Side-chain swaps in a minibinder against the UmuC domain of DNA polymerase IV

A phenylalanine, set in a helix between a lysine and a leucine, is the most distinctive residue of the site examined here on the UmuC domain of Staphylococcus haemolyticus DNA polymerase IV. All structures and effects on binding come from a structure prediction model, and none has been measured in the laboratory.

Target sequence: IIHIDMDYFFAQVEMRDNPTLKGKPVIVGGKASTRGVVSTASYEARKYGVHSAMPMSQAHKLCPNGYYVRARFDAYREASAVIMSIFKSYTDIVEPMSLDEAYLDITHLVRPDLSASKIATFIRRDIFEQTGLTSSAGVSYNKFLAKLASGMNKPNGMKVIDYNNVNDILMNLDIGDFPGVG

Starting binder sequence: NDDDEEEEAAAEKKDLKIYNGENGPEKRYHRKMMRKAVREMEKIIPRIDAVMNAPDSKSPAAKALKRKLYREFQAVFKENRKHYKELKKLLAAQ

This is the structural model for those sequences.
Amino acid sequence: IIHIDMDYFFAQVEMRDNPTLKGKPVIVGGKASTRGVVSTASYEARKYGVHSAMPMSQAHKLCPNGYYVRARFDAYREASAVIMSIFKSYTDIVEPMSLDEAYLDITHLVRPDLSASKIATFIRRDIFEQTGLTSSAGVSYNKFLAKLASGMNKPNGMKVIDYNNVNDILMNLDIGDFPGVG
Amino acid sequence: NDDDEEEEAAAEKKDLKIYNGENGPEKRYHRKMMRKAVREMEKIIPRIDAVMNAPDSKSPAAKALKRKLYREFQAVFKENRKHYKELKKLLAAQ
Repeated sequence: IIHIDMDYFFAQVEMRDNPTLKGKPVIVGGKASTRGVVSTASYEARKYGVHSAMPMSQAHKLCPNGYYVRARFDAYREASAVIMSIFKSYTDIVEPMSLDEAYLDITHLVRPDLSASKIATFIRRDIFEQTGLTSSAGVSYNKFLAKLASGMNKPNGMKVIDYNNVNDILMNLDIGDFPGVG
Repeated sequence: NDDDEEEEAAAEKKDLKIYNGENGPEKRYHRKMMRKAVREMEKIIPRIDAVMNAPDSKSPAAKALKRKLYREFQAVFKENRKHYKELKKLLAAQ
């Protein structure tokens, strides 16, 4: 199982489409109103304590000089369609979880000379080459561990959890490494 | 059987004293308890994965079961962190 998760997806699309935003604290949220919540924040904005689901008014207090951008869902859907098309070029067994996240079953593609981690590397390279967007991947033998792995080396990274290292990974697990479940 | 586990743990603590210096048996005890916690986490993970793969995975019942299993996982994780903290104190005392 490969889990692919785009890096700060909405903010990254905005930074791609407006290069003057690159390297800046970018906060994507509800309309120009202070009543909305943060949808996505760039890593630069996260250094100020801004995070998803935070009230926009609080984000403005933490990061007053941040770049506040209105969400452009048509652009996000367009990038997502390209990303999902790339996934389907590798396997028919794709489970989209959101616009920017999916599980891929690539077990039937693995050979002695083509590992799951190589396939994940190829997928991440293809996403970047076709969209200009970076992504992170987790590779494991089940969905739970693959999703755990994809968050461990974000942004623009990947992690493999297999039978050889799963014990050490679980032993050293941090509270911040837990997948978000209801 | 609890007596067997305590006897085995005591013997294991004694053996590790040679490798880990002062407080070796206590360090070994906490490492053993951490390994036990990890084995419990490994048992819970496939149960969570099964709920994630179920045809009704988005139903309220499946979501409730997933939350319950996640809480069980977190309880075992907290036990692991408790022993990690004790082990860290013992290592700092060297």

The binder has 94 residues, and every residue numbered 95 or above belongs to the target. Each mutant is made from, and compared with, the best design so far, called the reference. The first reference is the starting binder, which has no reliable predicted placement on the target.

The first mutant combines I to V at position 45, in the binder's second helix, with Y to E at position 70 and R to Q at position 81, in its third. None of the old residues has assignable contacts. The mutant ranks lower and is set aside. Its placement is also uncertain, so contacts cannot explain the decline.

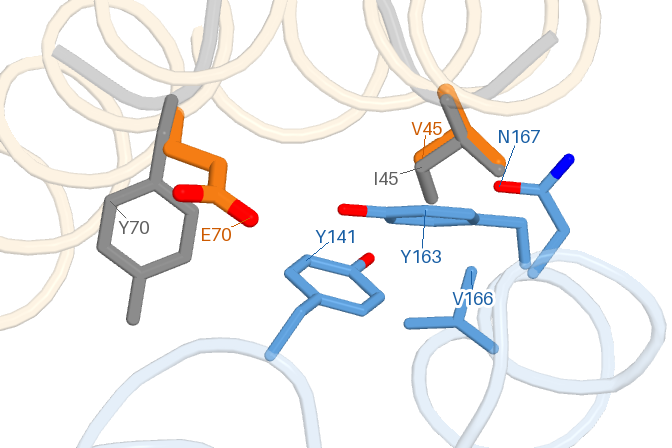
I to V at position 45 and Y to E at position 70 are superposed, with old side chains gray, new ones orange and target residues Y141, Y163, V166 and N167 blue. Each close-up shows one of several predicted models, with close polar atoms joined by dashes; the description keeps to bonds found in a majority of the models.

Swapping I to K at position 48 puts a charge in place of a second-helix hydrophobic residue with no defined partner. Predicted binding is reduced, and the reference stays. The binder remains unplaced, which leaves the cause open.

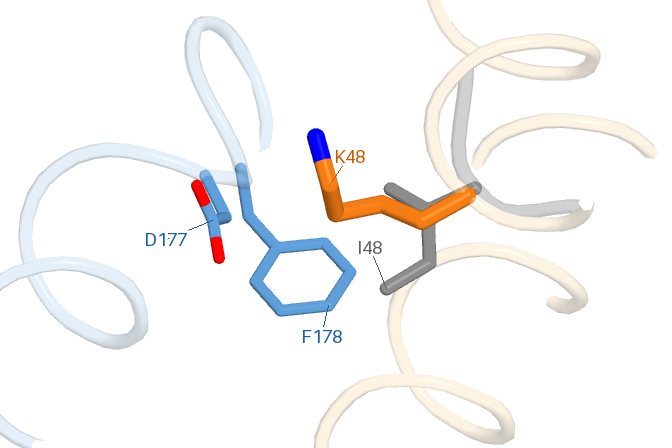
An overlay shows I to K at position 48 with target residues D177 and F178.

The swap of I to L at position 45 moves the branch point of a side chain whose contacts are likewise undefined. This mutant is inferior by the score. No dependable pose emerges, but since the two residues are equal in size, shape may matter here.

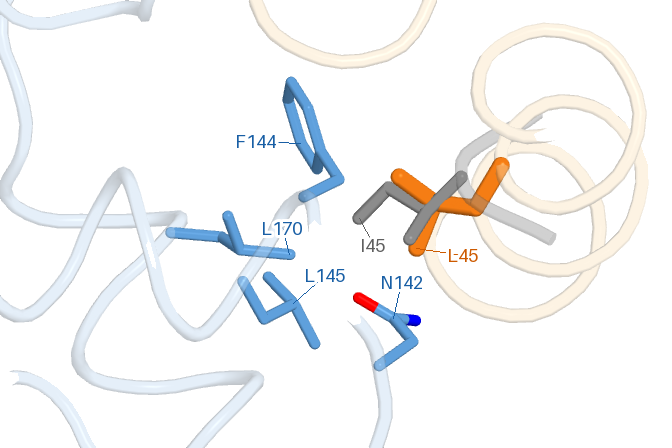
I to L at position 45 appears with target residues N142, F144, L145 and L170.

In the third helix, Y to M at position 70 replaces an aromatic residue that has no established contact. The mutant ranks higher and becomes the reference. The binder now takes a defined position, with M70 resting against the target's F144. A flexible, nonpolar methionine probably fits beside that ring more readily than a rigid tyrosine with its polar hydroxyl.

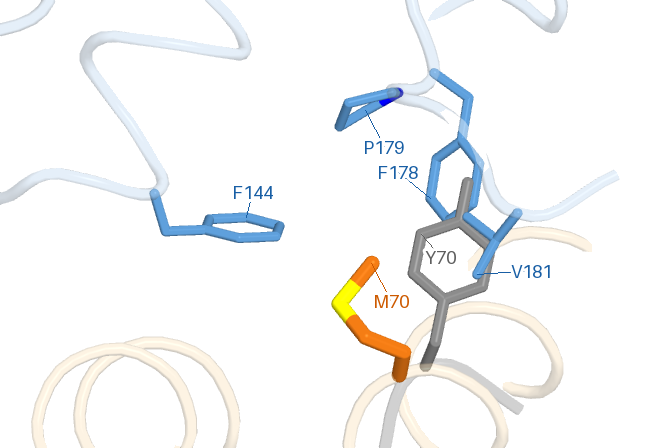
Y to M at position 70 is shown with target residues F144, F178, P179 and V181.

Three second-helix swaps come together: M to Y at position 34, E to S at position 42 and I to Y at position 45. In the reference, M34 lies against M171, E42 grazes V166, N167 and L170, and I45 sits among F144, L145 and L170. Predicted affinity is far lower. The defined pose is lost, possibly because a bulky tyrosine crowds the interface, though no single swap can be blamed.

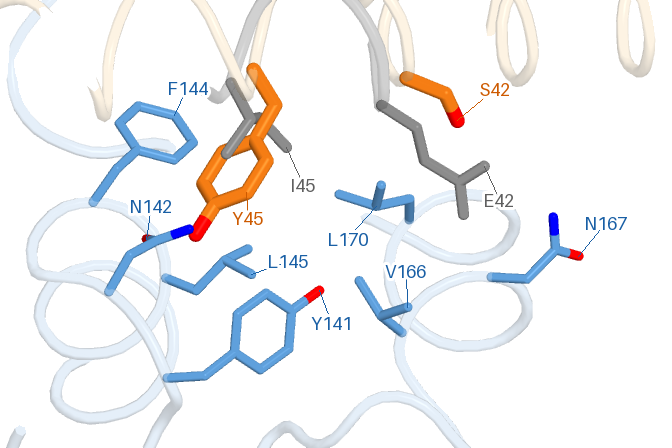
An overlay shows I to Y at position 45 and E to S at position 42 with target residues F144, L145, N167 and L170.

The swap of F to K at position 73 changes a third-helix ring that contacts F144 and F178. It is predicted to impair binding severely. The mutant cannot be placed reliably, plausibly because lysine removes aromatic packing and brings a charge into a nonpolar patch.

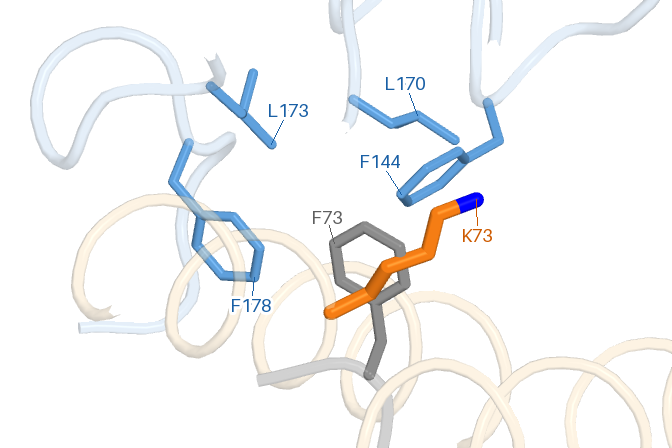
F to K at position 73 is overlaid beside target residues F144, L173 and F178.

With M to F at position 41, a ring replaces the second-helix methionine that leans on L170. The mutant ranks far lower and has no settled pose. Both residues are hydrophobic, so the likely problem is the width and stiffness of phenylalanine.

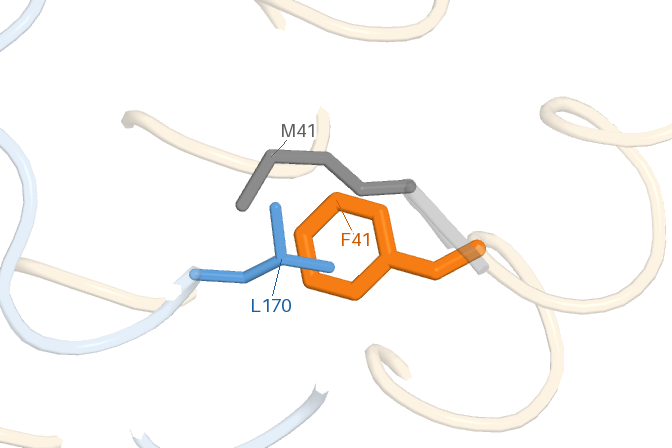
M to F at position 41 appears with target residue L170.

At the end of the second helix, N to Y at position 53 replaces an amide that hydrogen bonds to K143. Predicted binding is greatly reduced, and the placement becomes uncertain. Tyrosine probably holds its polar group too far out to reproduce that bond.

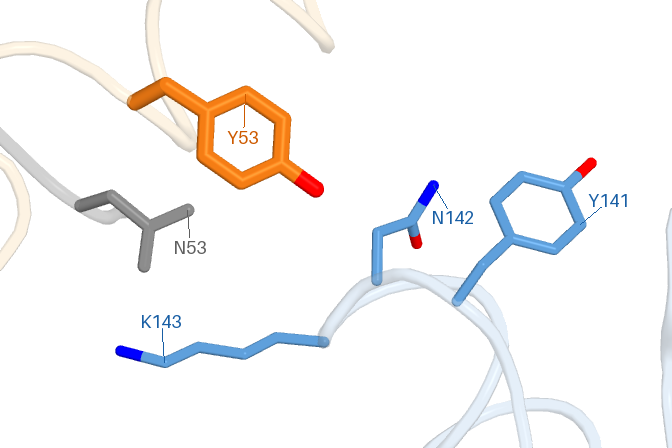
An overlay shows N to Y at position 53 with target residues Y141, N142 and K143.

Another mutant carries V to T at position 38, F to L at position 73 and R to F at position 81. V38, in the second helix, touches N167, L170 and M171, while F73 meets F144 and F178, and R81 forms a salt bridge with D174. The combination is far inferior by the score and yields no trustworthy pose. Added polarity, reduced packing and the loss of a charge pair could each contribute.

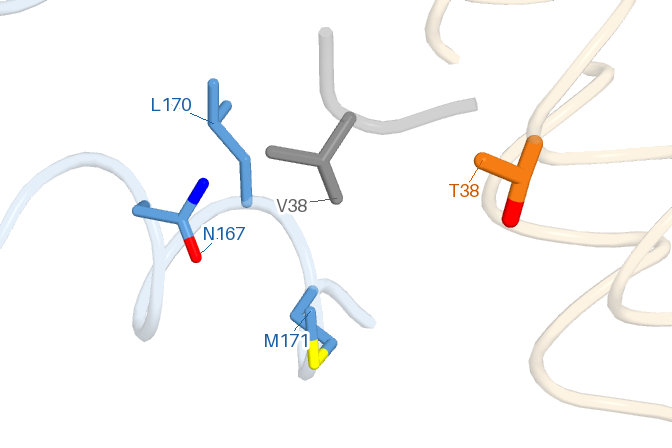
V to T at position 38 is overlaid beside target residues N167, L170 and M171.

Made alone, I to V at position 45 trims one carbon from the side chain that contacts F144, L145 and L170. Predicted affinity is much lower, and the binder no longer docks in a defined way. Isoleucine seems to fill this hydrophobic spot closely, which would also fit the earlier result with leucine.

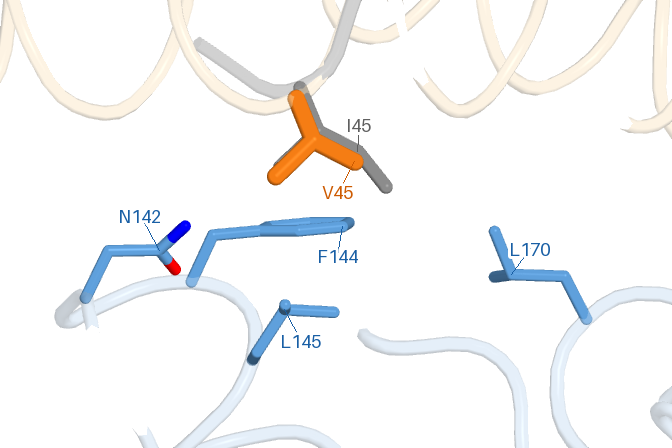
I to V at position 45 is shown with target residues F144, L145 and L170.

Farther along the third helix, Y to R at position 84 replaces a ring that only brushes N172. The swap is predicted to improve binding and is carried forward. R84 hydrogen bonds to the backbone of M171, N172 and L173, lies against N172 and forms a salt bridge with D174. Elsewhere, E42 gains a hydrogen bond to N167 and R81 loses its salt bridge with D174. Arginine likely suits this spot because its charged tip can donate several hydrogen bonds to the carbonyls exposed where a target helix ends, while also reaching an acidic side chain.

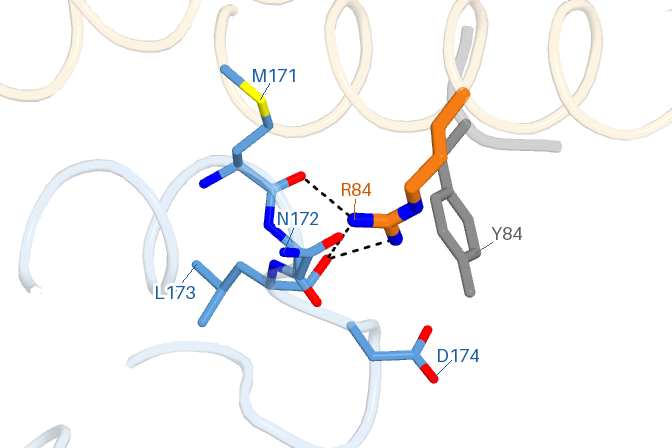
Y to R at position 84 appears with target residues M171, N172, L173 and D174.

In the loop between the second and third helices, S to K at position 57 lengthens a residue that has no consistent target contact. This mutant ranks higher and takes over as the reference. K57 forms a salt bridge with E95, on a target strand, but also approaches the positively charged K143. The attraction apparently outweighs the repulsion.

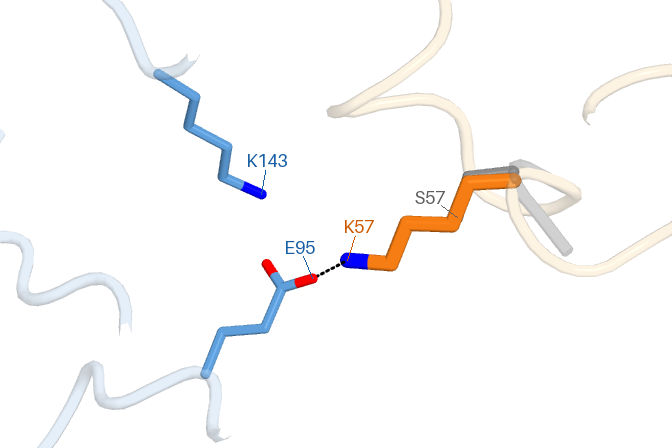
S to K at position 57 is shown with target residues E95 and K143.

The next mutant joins M to E at position 41, I to K at position 48 and F to I at position 77. M41 contacts L170, I48 contacts F144, and F77, in the third helix, covers L173, D174 and I175. Predicted binding is sharply reduced, with no reliable pose. Placing two charges against hydrophobic residues is a plausible cause, although the swaps are not separated here.

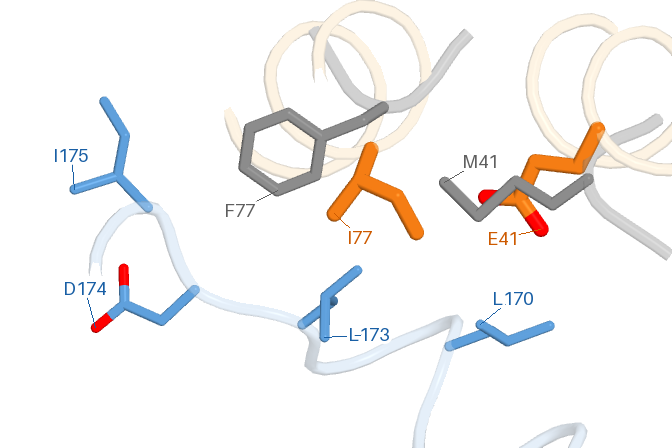
An overlay shows F to I at position 77 and M to E at position 41 with target residues L170, L173, D174 and I175.

A to S at position 54 is combined with M to K at position 70 and F to L at position 73. The loop residue A54 has no lasting contact, whereas M70 and F73 both touch F144 and F178, and F73 also reaches L173. The mutant ranks lower. S54 still has no steady partner, K70 only skims G180, and L73 keeps both phenylalanines but loses L173. Thinner hydrophobic packing at positions 70 and 73 may account for the drop.

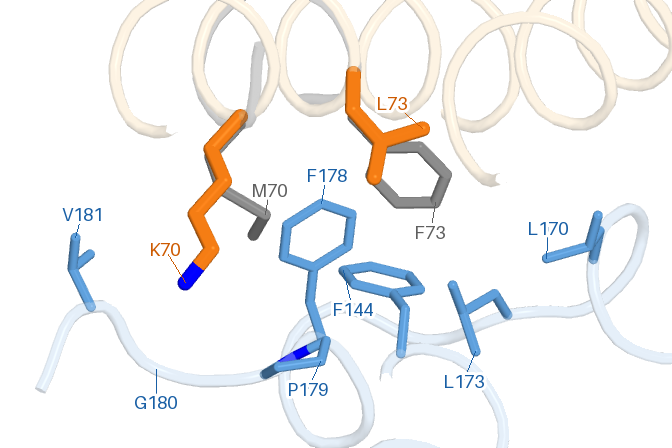
F to L at position 73 and M to K at position 70 appear with target residues F144, L173, F178 and G180.

The single swap of F to V at position 77 shrinks the residue lying over L173, D174 and I175. Predicted binding is essentially unchanged, so the reference keeps F77. V77 contacts L173, D174 and F178, while the hydrogen bonds from E42 to N167 and from R84 to the N172 backbone disappear. The ring seems dispensable when a smaller nonpolar residue covers similar ground.

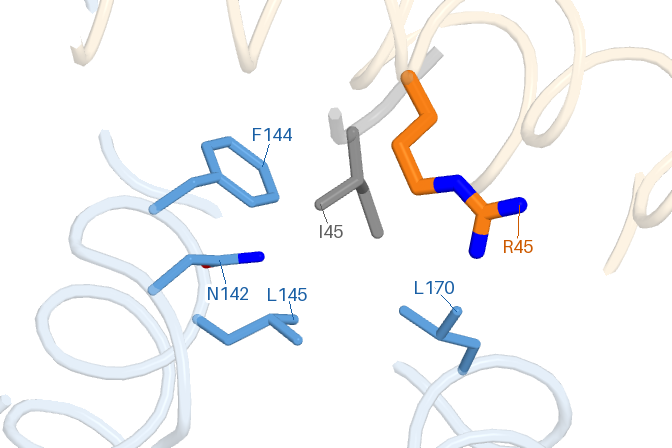
I to R at position 45 is overlaid beside target residues N142, F144, L145 and L170.



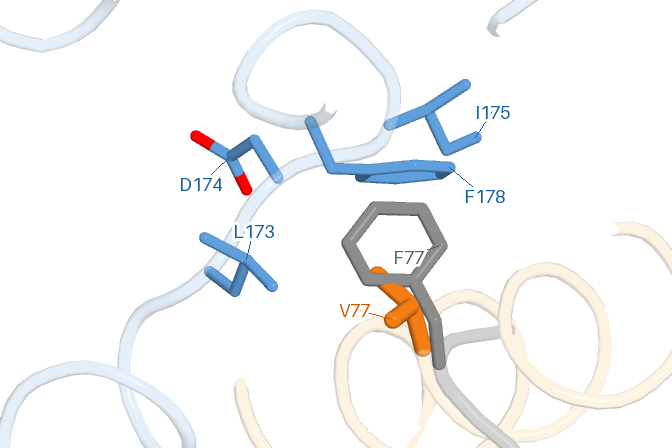
F to V at position 77 is shown with target residues L173, D174, I175 and F178.

A companion mutant, made from the same reference just before that single swap, carries I to R at position 45, N to S at position 53 and F to I at position 73. I45 contacts F144, L145 and L170, N53 bonds to K143, and F73 touches F144, L173 and F178. It is far inferior by the score and cannot be placed with confidence. Disturbing three contact points at once probably costs too much, but their shares are unknown.

E to K at position 42 and Q to R at position 74 are then combined with F to V at position 77. Beforehand, E42 hydrogen bonds to N167, Q74 rests on F178, and F77 covers L173, D174 and I175. Predicted affinity is higher, and all three swaps enter the reference. K42 keeps the bond to N167 and adds contact with L170, R74 stays on F178, and V77 meets L173, D174 and F178. The binder's K78 gains contact with I175, while R84 loses its bond to the N172 backbone. Since valine alone is neutral, the gain probably involves position 42 or 74, where long side chains can lay their carbon stems on nonpolar surface.

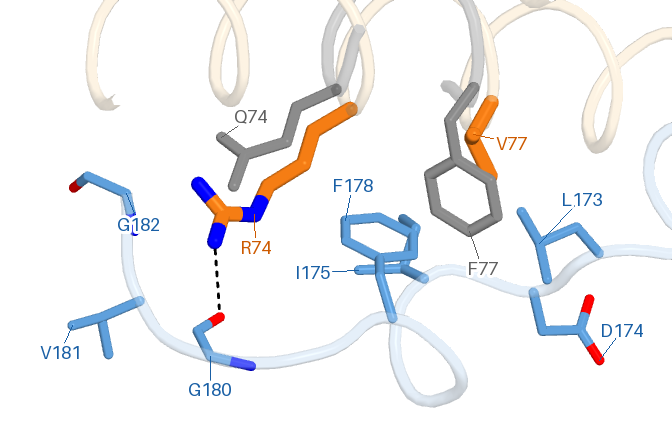
F to V at position 77 and Q to R at position 74 appear with target residues L173, D174, I175 and F178.

A further mutant has M to K at position 41, N to Q at position 53 and R to S at position 74. M41 touches L170, N53 contacts and hydrogen bonds to K143, and R74 lies on F178. It ranks far lower. K41 still touches L170 and bonds to its backbone, Q53 touches K143 without the hydrogen bond, and S74 only grazes I175, F178 and V181, while M70 gains contact with F178. The lost bond, the reduced cover at position 74 and a charge beside L170 may together outweigh the new contacts.

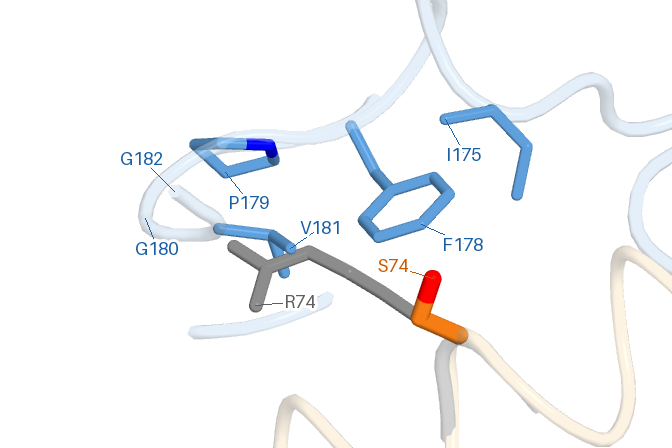
R to S at position 74 is shown with target residues I175, F178 and V181.

The best design overall carries K42, K57, M70, R74, V77 and R84 in place of the starting residues. It ranks far higher than the start, and its interface is predicted with confidence.

Final binder sequence: NDDDEEEEAAAEKKDLKIYNGENGPEKRYHRKMMRKAVREMKKIIPRIDAVMNAPDKKSPAAKALKRKLMREFRAVVKENRKHRKELKKLLAAQ

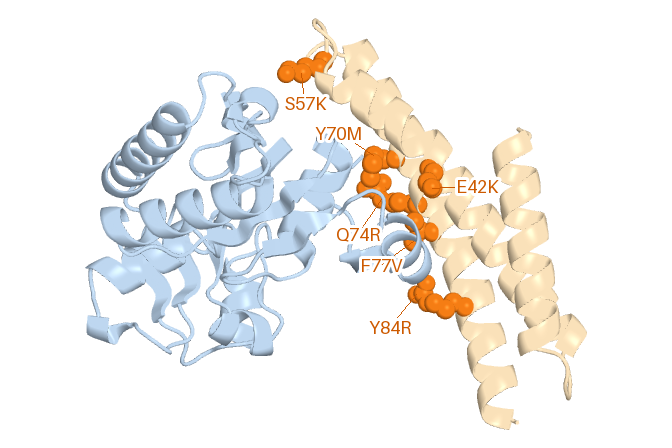
The final complex shows the target in pale blue and the binder in pale orange, with side chains that differ from the start as orange spheres.

The predictions favor a binder that lays two helices over the target's hydrophobic patch of F144, L145, L170, L173 and F178. Around F144, they favor isoleucine at position 45, methionine at 70 and phenylalanine at 73, accompanied by I48 and M52. The binder's M34, V38 and M41 extend this nonpolar face across L170 and M171, and position 77 accepts either valine or phenylalanine.

At the rim, the favored side chains are polar: asparagine at position 53 for K143, lysine at 57 for E95, and arginine at 84 for D174 and the nearby backbone, with R81 also pairing with D174 in the final model. Long basic residues at 42 and 74 are supported only as part of a group. The changes to avoid, by these predictions, are charges in the hydrophobic center, aromatic rings at 41, 53 or 70, and even small departures from isoleucine at 45.